Side-chain swaps in a nanobody against a Bacillus sporulation protein

The starting design is a nanobody (VHH) that sits against strands of a sporulation protein from Bacillus sp. HMF5848. All structures and outcomes here come from computer prediction, so they are informed guesses and not measurements.

Target sequence, possibly one domain of the protein: MMLWNYMSFSKIGTARVDLILPKDTYSPGDIIKGYYFIVGGARKQQVNRIESDFILFNQTEGTKKVIDFTTILTSKMITSAEENTFPFAFKIPFDIPFSSNDVSYYFHTRIAFHKGIESKDQDSIIIV

Starting design: EVQLVESGGGLVQAGGSLRLSCVASGITSSYNIMAWYRQPPGNERDWVATILGARTDYADSVKGRFTVSRDNAKNTLYLQMNSLEPEDTATYYCWDRLDDIWGQGTLVTVSS

Predicted structure:
């Protein structure tokens, strides 16, 4: 059974998002086409936005920055435990460094609901 | 660490203009991705605008009336609000999206 009543309730009540990509390796200028997979939480909620930030992390400097982002605007109602998909498309900028021991890339994805509850996911990719 | 302080709120008549400022302390290499949100009295926070580099996005309700901009030399994010309506009354917050840091908010009241 759930190890903690409160923890179990919170886990069950949380909507989830996962960004599904066709591969993990890309080149500058590529267009990524994938999808978001969303599972509703404990309550019916209206999704207002799905946002993904394309982030460069520089391990040597310990810094990160958003290179570009994409947004889906919607008013879709997602009921409890309902599974939904939304299309994802993203153009990788031309002028970015290749991945290396010091430079890594990932997408950080969030859902913005009408009530302000957000679910987050991260997906690493390699730029060659 | 980034800390954000909004200012410039106040009382303004409908049709008027107001400019909000958000000053960031700490190192920001251009405020990477920043946003304005607003919370009308008794309601949820609503997205207003996002800025990354030269790219700006706006909520439909403010498009054409509000302009987000920044001055990297001053570590300051701006929201120019024109043609204000009573429905624009809210506490306005700036948000550092990358670091997930919110300011304390500045109240804007638009009277009829």
């Amino acid at each position: 059974m759930m190890l903690w009543n409160y923890m179990s309730f919170s886990k069950i009540g949380t909507a989830r998002v996962d960004l599904i990509l066709p591969k993990d390796t890309y080149s500058p200028g590529d267009i990524i086409k994938g999808y978001y997979f969303i599972v509703g939480g404990a309550r019916k909620q209206q999704v207002n936005r799905i946002e993904s930030d394309f982030i460069l992390f520089n391990q040597t400097e310990g810094t990160k920055k958003v290179i570009d982002f994409t947004t889906i605007l919607t008013s879709k109602m997602i009921t409890s435990a309902e599974e939904n998909t939304f299309p994802f498309a993203f153009k990788i900028p031309f002028d970015i460094p290749f991945s290396s021991n010091d430079v890594s890339y990932y997408f950080h994805t969030r859902i913005a609901f009408h009530k302000g509850i957000e679910s987050k996911d991260q997906d690493s990719i390699i730029i060659v | 660490e980034v800390q954000l302080v909004e200012s410039g709120g106040g009382l303004v008549q409908a049709g008027g203009s107001l400019r909000l400022s958000c000053v960031a302390s700490g190192i920001t290499s251009s405020y990477n991705i920043m946003a304005w949100y607003r919370q009308p009295p008794g309601n949820e926070r609503d997205w207003v605008a996002t800025i990354l580099g030269a790219r700006t996005d706006y909520a439909d309700s403010v498009k054409g009336r509000f302009t987000v901009s920044r001055d990297n030399a001053k570590n300051t994010l701006y929201l120019q609000m024109n043609s204000l309506e009573p429905e624009d009354t809210a506490t306005y917050y700036c948000w550092d999206r990358l670091d997930d840091i919110w300011g304390q908010g500045t109240l804007v009241t638009v009277s009829s």

Residues are numbered sequentially along each chain, not by an antibody scheme. The binder's I33 (CDR1) and T50, L52, R55 and D57 (CDR2) gather around the target's F69, with I33 and L52 also touching V66. In CDR3, R97 pairs with the target's E51 and D53, D100 pairs with K120, W95 leans on R110, and L98 lies against I55 and K64 to V66. From the framework, Y37 and W47 meet the target's R49, and E44 touches K115. Each design is compared with the baseline, the best so far, which begins as the starting design.

1. Q: Is a gain, a loss or no change predicted from R55K with Y58R, both in CDR2?

A: A gain. Lysine keeps what arginine had: a salt bridge to the target's D68, a hydrogen bond to the F69 backbone and contact with F69. Position 58 has no lasting hold on the target before or after, while binder D57 gains a hydrogen bond to the target's T71. That bond may help, but neither swap can be credited alone. Both enter the baseline.

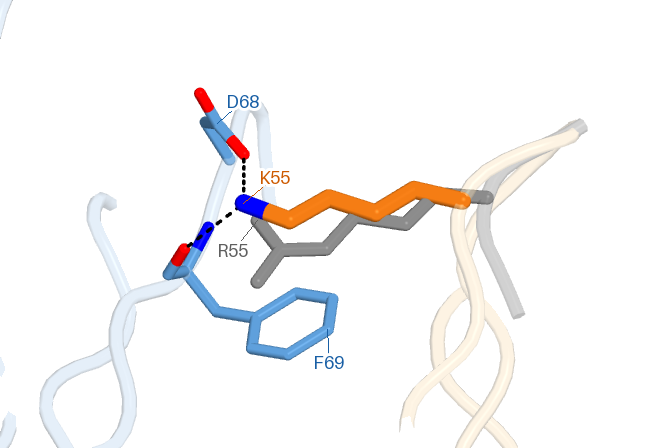
R55K beside the target's D68 and F69, with the old side chain gray, the new one orange and target residues blue. Each close-up shows one of several predicted models, with close polar atoms joined by dashes; the text goes by what most predictions agree on, which may be fewer bonds.

2. Q: What is the predicted verdict on K55Y: tighter, looser or the same binding?

A: Much looser. The model can no longer place the binder reliably. Tyrosine has no positive charge to offer the target's D68, and its rigid ring may be a poor substitute for a flexible chain reaching the F69 backbone. K55 stays.

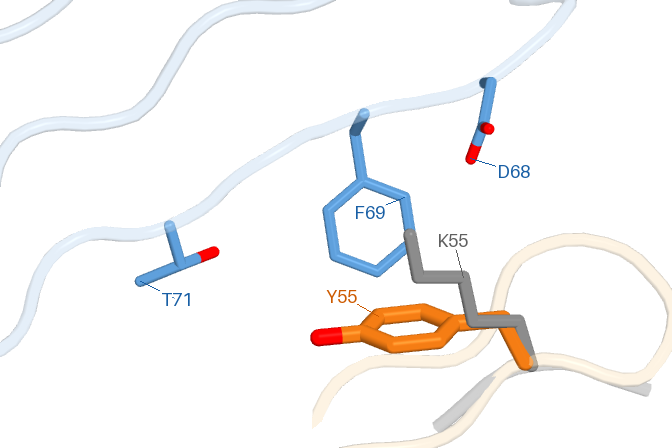
K55Y laid onto the baseline's pose, with the target's D68, F69 and T71.

3. Q: Would N32S with D57Y be preferred over the baseline for engaging the target?

A: No, the baseline is predicted to bind far better. Its N32, in CDR1, touches the target's K65 and V66 and hydrogen-bonds to the V66 backbone, while its D57 meets F69 and T71. The new design finds no dependable position. Serine may be too short or tyrosine too bulky, but the effects cannot be separated.

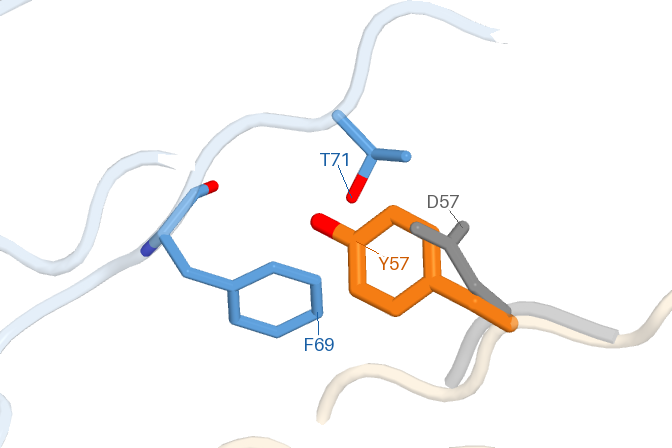
D57Y laid onto the baseline's pose, with the target's F69 and T71.

4. Q: Is the L52R design expected to bind the target worse?

A: Yes, far worse. Leucine lies against the target's V66, D68 and F69. Arginine still touches F69 but forms a salt bridge with the target's D53, and the binder sits differently. The new charge pair apparently cannot make up for disturbing a largely hydrophobic contact.

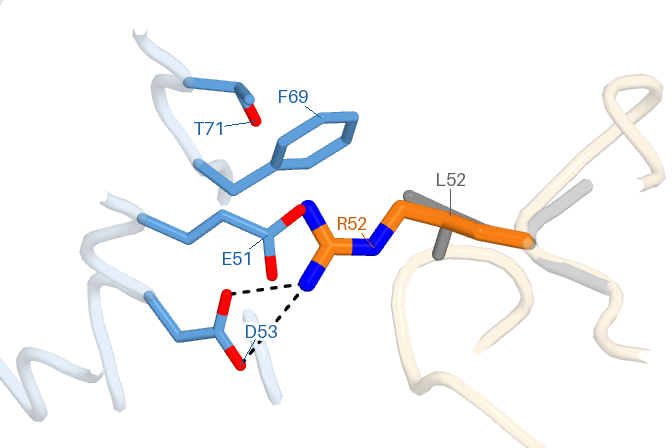
L52R with the old binder laid onto the new pose, showing the target's E51, D53, F69 and T71.

5. Q: Does the model predict a gain, a loss or no change from I33L?

A: A loss. Both side chains touch the target's V66 and F69, so the contacts do not explain it. The two are isomers, and isoleucine's branch near the backbone may simply fit this spot better.

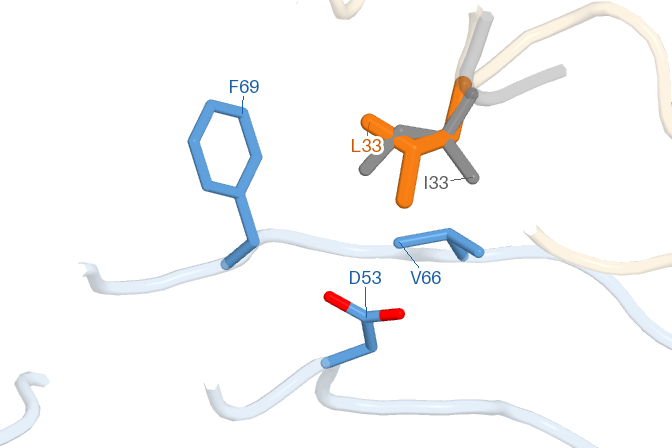
I33L with the target's D53, V66 and F69.

6. Q: Should N32V make the modelled binding tighter, looser or the same?

A: Much looser. Valine gives up asparagine's contacts with the target's K65 and V66, and binder L98 also loses K65. A nonpolar side chain cannot hydrogen-bond to the V66 backbone, and the likely problem is that nothing replaces what is lost.

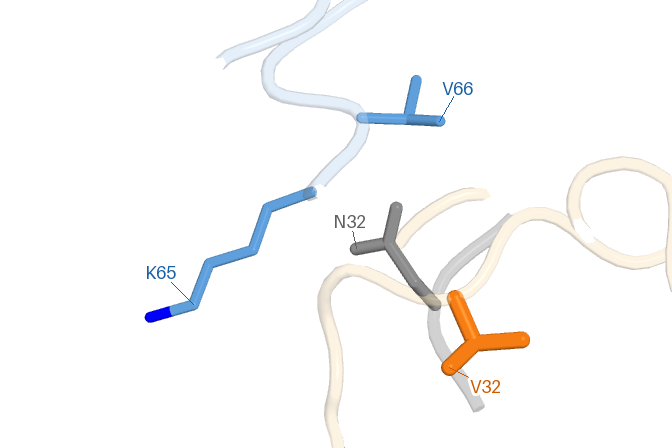
N32V with the target's K65 and V66.

7. Q: Would the prediction favor N32Y over the baseline?

A: No, it favors the baseline by a wide margin. Tyrosine at 32 does not settle against the target, and L98 again loses K65. The neighboring binder residue Y31 now touches the target's K65 and makes a backbone-to-backbone hydrogen bond with V66, but this appears insufficient on its own.

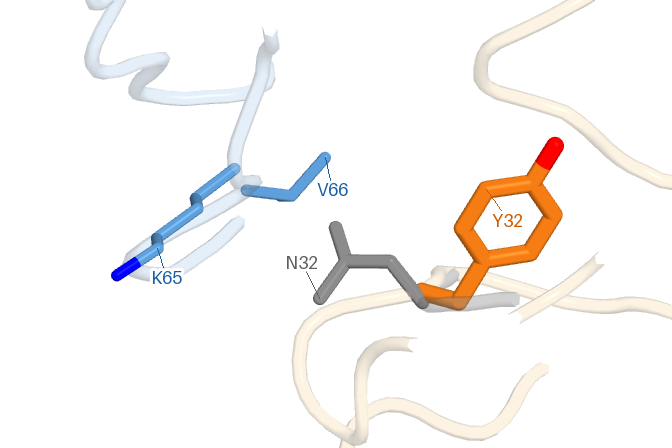
N32Y with the target's K65 and V66.

8. Q: Is L52I with K55Y predicted to bind worse?

A: Yes, far worse, and where the binder sits becomes uncertain. Both positions meet the target's D68 and F69 in the baseline. K55Y has the same result alone, so this design says little about isoleucine at 52.

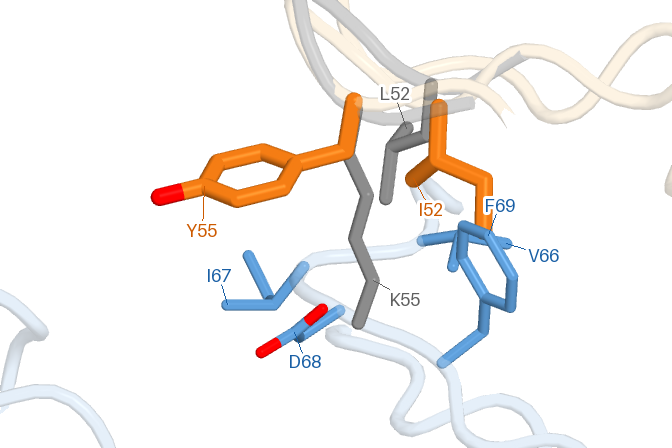
L52I and K55Y laid onto the baseline's pose, with the target's V66, I67, D68 and F69.

9. Q: What is expected from N32F: gain, loss or no change?

A: A large loss. Like valine and tyrosine, phenylalanine fails to keep asparagine's hold on the target's K65 and V66, and L98 loses K65 too. Hydrophobic bulk seems a poor trade for a polar link to the target's backbone.

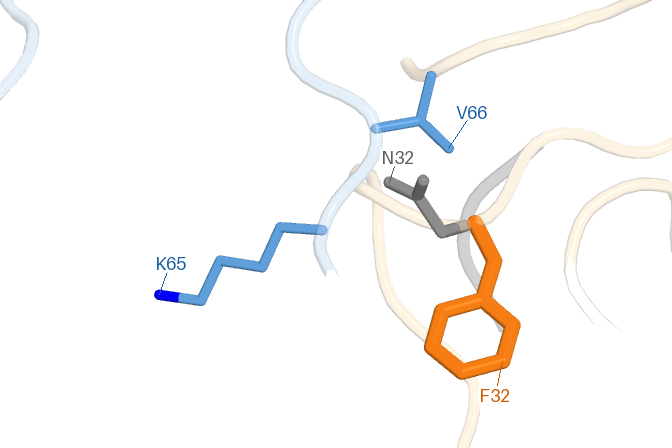
N32F with the target's K65 and V66.

10. Q: Tighter, looser or the same: what is the computed verdict on I33W?

A: Much looser, with no trustworthy arrangement of the complex. Tryptophan's double ring probably does not fit where isoleucine meets the target's V66 and F69. Together with I33L, this suggests that shape matters here as well as hydrophobicity.

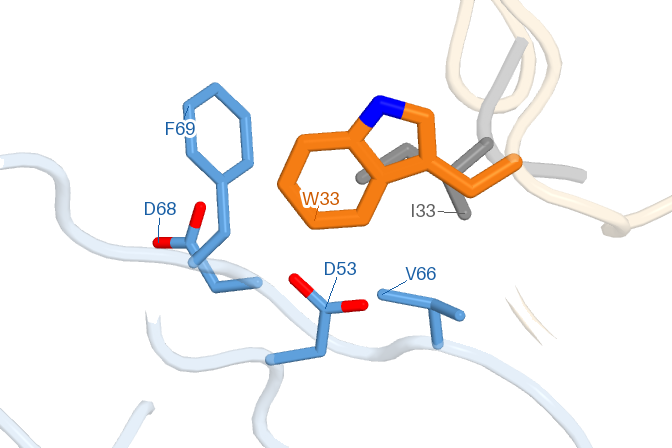
I33W laid onto the baseline's pose, with the target's D53, V66, D68 and F69.

11. Q: Would L98Y, in CDR3, be preferred over the baseline?

A: No, the baseline is expected to bind far better, and the new design has no clear docking position. Leucine rests against the target's K64, K65 and V66, a stretch whose lysines offer nonpolar stems as well as charged tips. A longer, stiffer tyrosine may crowd it.

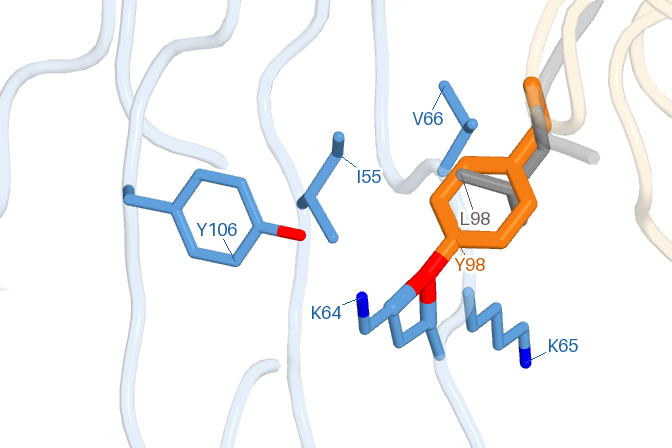
L98Y laid onto the baseline's pose, with the target's I55, K64, K65, V66 and Y106.

12. Q: Does the model expect I33V with K55M to bind worse?

A: Yes, far worse, and it cannot settle on a placement. Valine offers less surface to the target's V66 and F69, while methionine has roughly lysine's length but no charge for D68. Either change or both could be responsible.

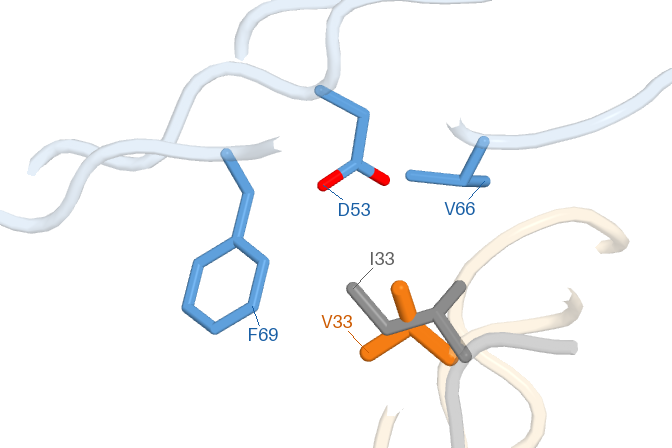
I33V with the target's D53, V66 and F69.

13. Q: Gain, loss or no change in predicted binding from D57I with R97K?

A: A large loss. Isoleucine touches the target's F69 and T71 but cannot keep aspartate's hydrogen bond to T71. Lysine preserves the salt bridges to the target's E51 and D53. It remains near the like-charged R110, now touching it and making a backbone hydrogen bond with it. The binder shifts, and its N32 and L98 both lose K65. Neither swap can be singled out.

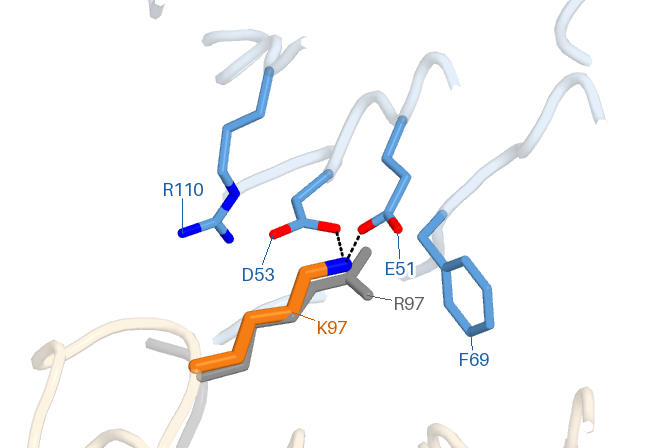
R97K with the target's E51, D53, F69 and R110.

14. Q: Does D57E make the predicted binding tighter, looser or the same?

A: Tighter. Glutamate touches the target's F69 and hydrogen-bonds to T71, just as aspartate does, so the contacts alone give no reason. Its extra carbon may let the same acidic group reach T71 more comfortably. E57 joins the baseline.

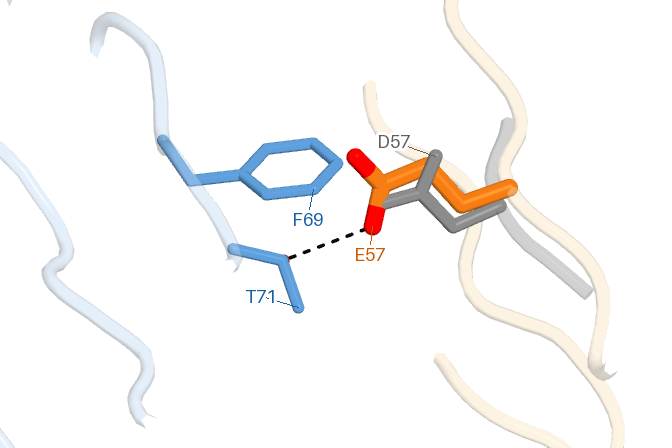
D57E with the target's F69 and T71.

15. Q: Would the model prefer I33V with R97K over the baseline?

A: No, the baseline is predicted to bind far better, and the new complex is poorly defined. Shorter side chains may weaken both the contact with the target's V66 and F69 and the pairing with its E51 and D53. Each swap has now appeared in two losing pairs, but neither has been tried alone.

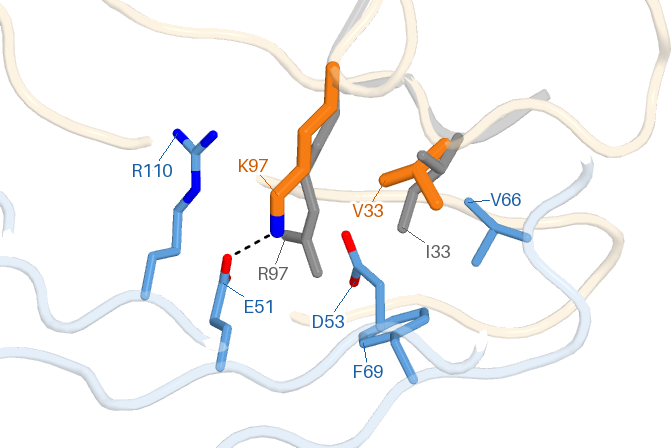
R97K and I33V with the target's E51, D53, V66, F69 and R110.

16. Q: Is N32H with G53R expected to bind the target worse?

A: No, better. Histidine gives up asparagine's contacts, and L98 loses the target's K65. As with N32Y, binder Y31 takes up K65 and the V66 backbone. In CDR2, where glycine had no lasting contact, R53 now hydrogen-bonds to the backbone of the target's V66 and I67, and binder I33 also reaches the target's D53. Arginine may supply the compensation missing from the other swaps at 32, though neither swap is tested alone. Both are kept.

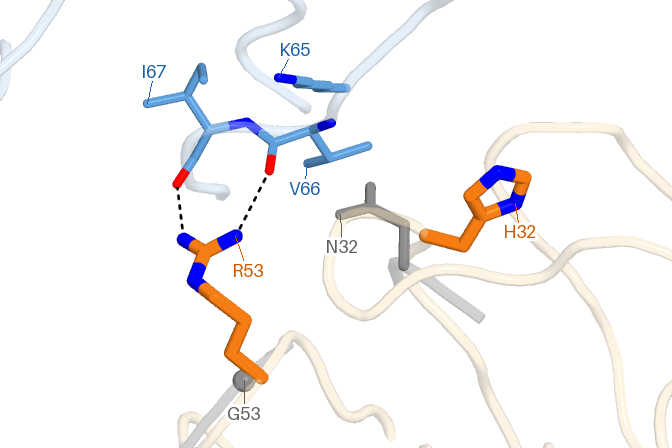
N32H and G53R with the target's K65, V66 and I67.

The best design overall carries N32H, G53R, R55K, D57E and Y58R. It is predicted to bind far better than the starting design, with a confidently modelled interface.

Final design: EVQLVESGGGLVQAGGSLRLSCVASGITSSYHIMAWYRQPPGNERDWVATILRAKTERADSVKGRFTVSRDNAKNTLYLQMNSLEPEDTATYYCWDRLDDIWGQGTLVTVSS

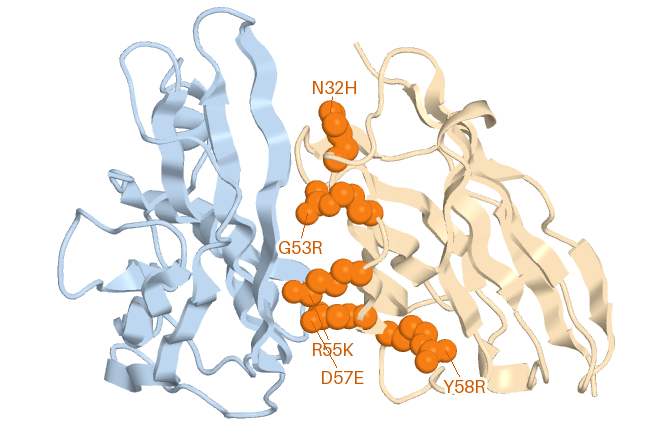
The whole final complex, with the target pale blue, the binder pale orange and side chains that differ from the start as orange spheres.

For this target, the predictions favor aliphatic side chains around its V66: isoleucine at binder position 33 and leucine at 52, both also meeting F69, and leucine at 98. Beside these, they favor a flexible positive side chain at 55 for the target's D68 and an acid at 57 for T71, with glutamate ahead of aspartate. They also favor hydrogen bonds to the target's backbone around V66, made either by N32 or by Y31 and R53 in the design carrying H32.

The best design retains R97 against the target's E51 and D53, although its advantage over lysine is not isolated. Binder Y37, E44, W47, T50, W95 and D100 also contribute contacts but are never varied.

The predictions argue against aromatic rings at binder positions 33, 55 and 98, arginine at 52, and even leucine at 33. They also disfavor valine, phenylalanine or tyrosine as a lone swap at 32.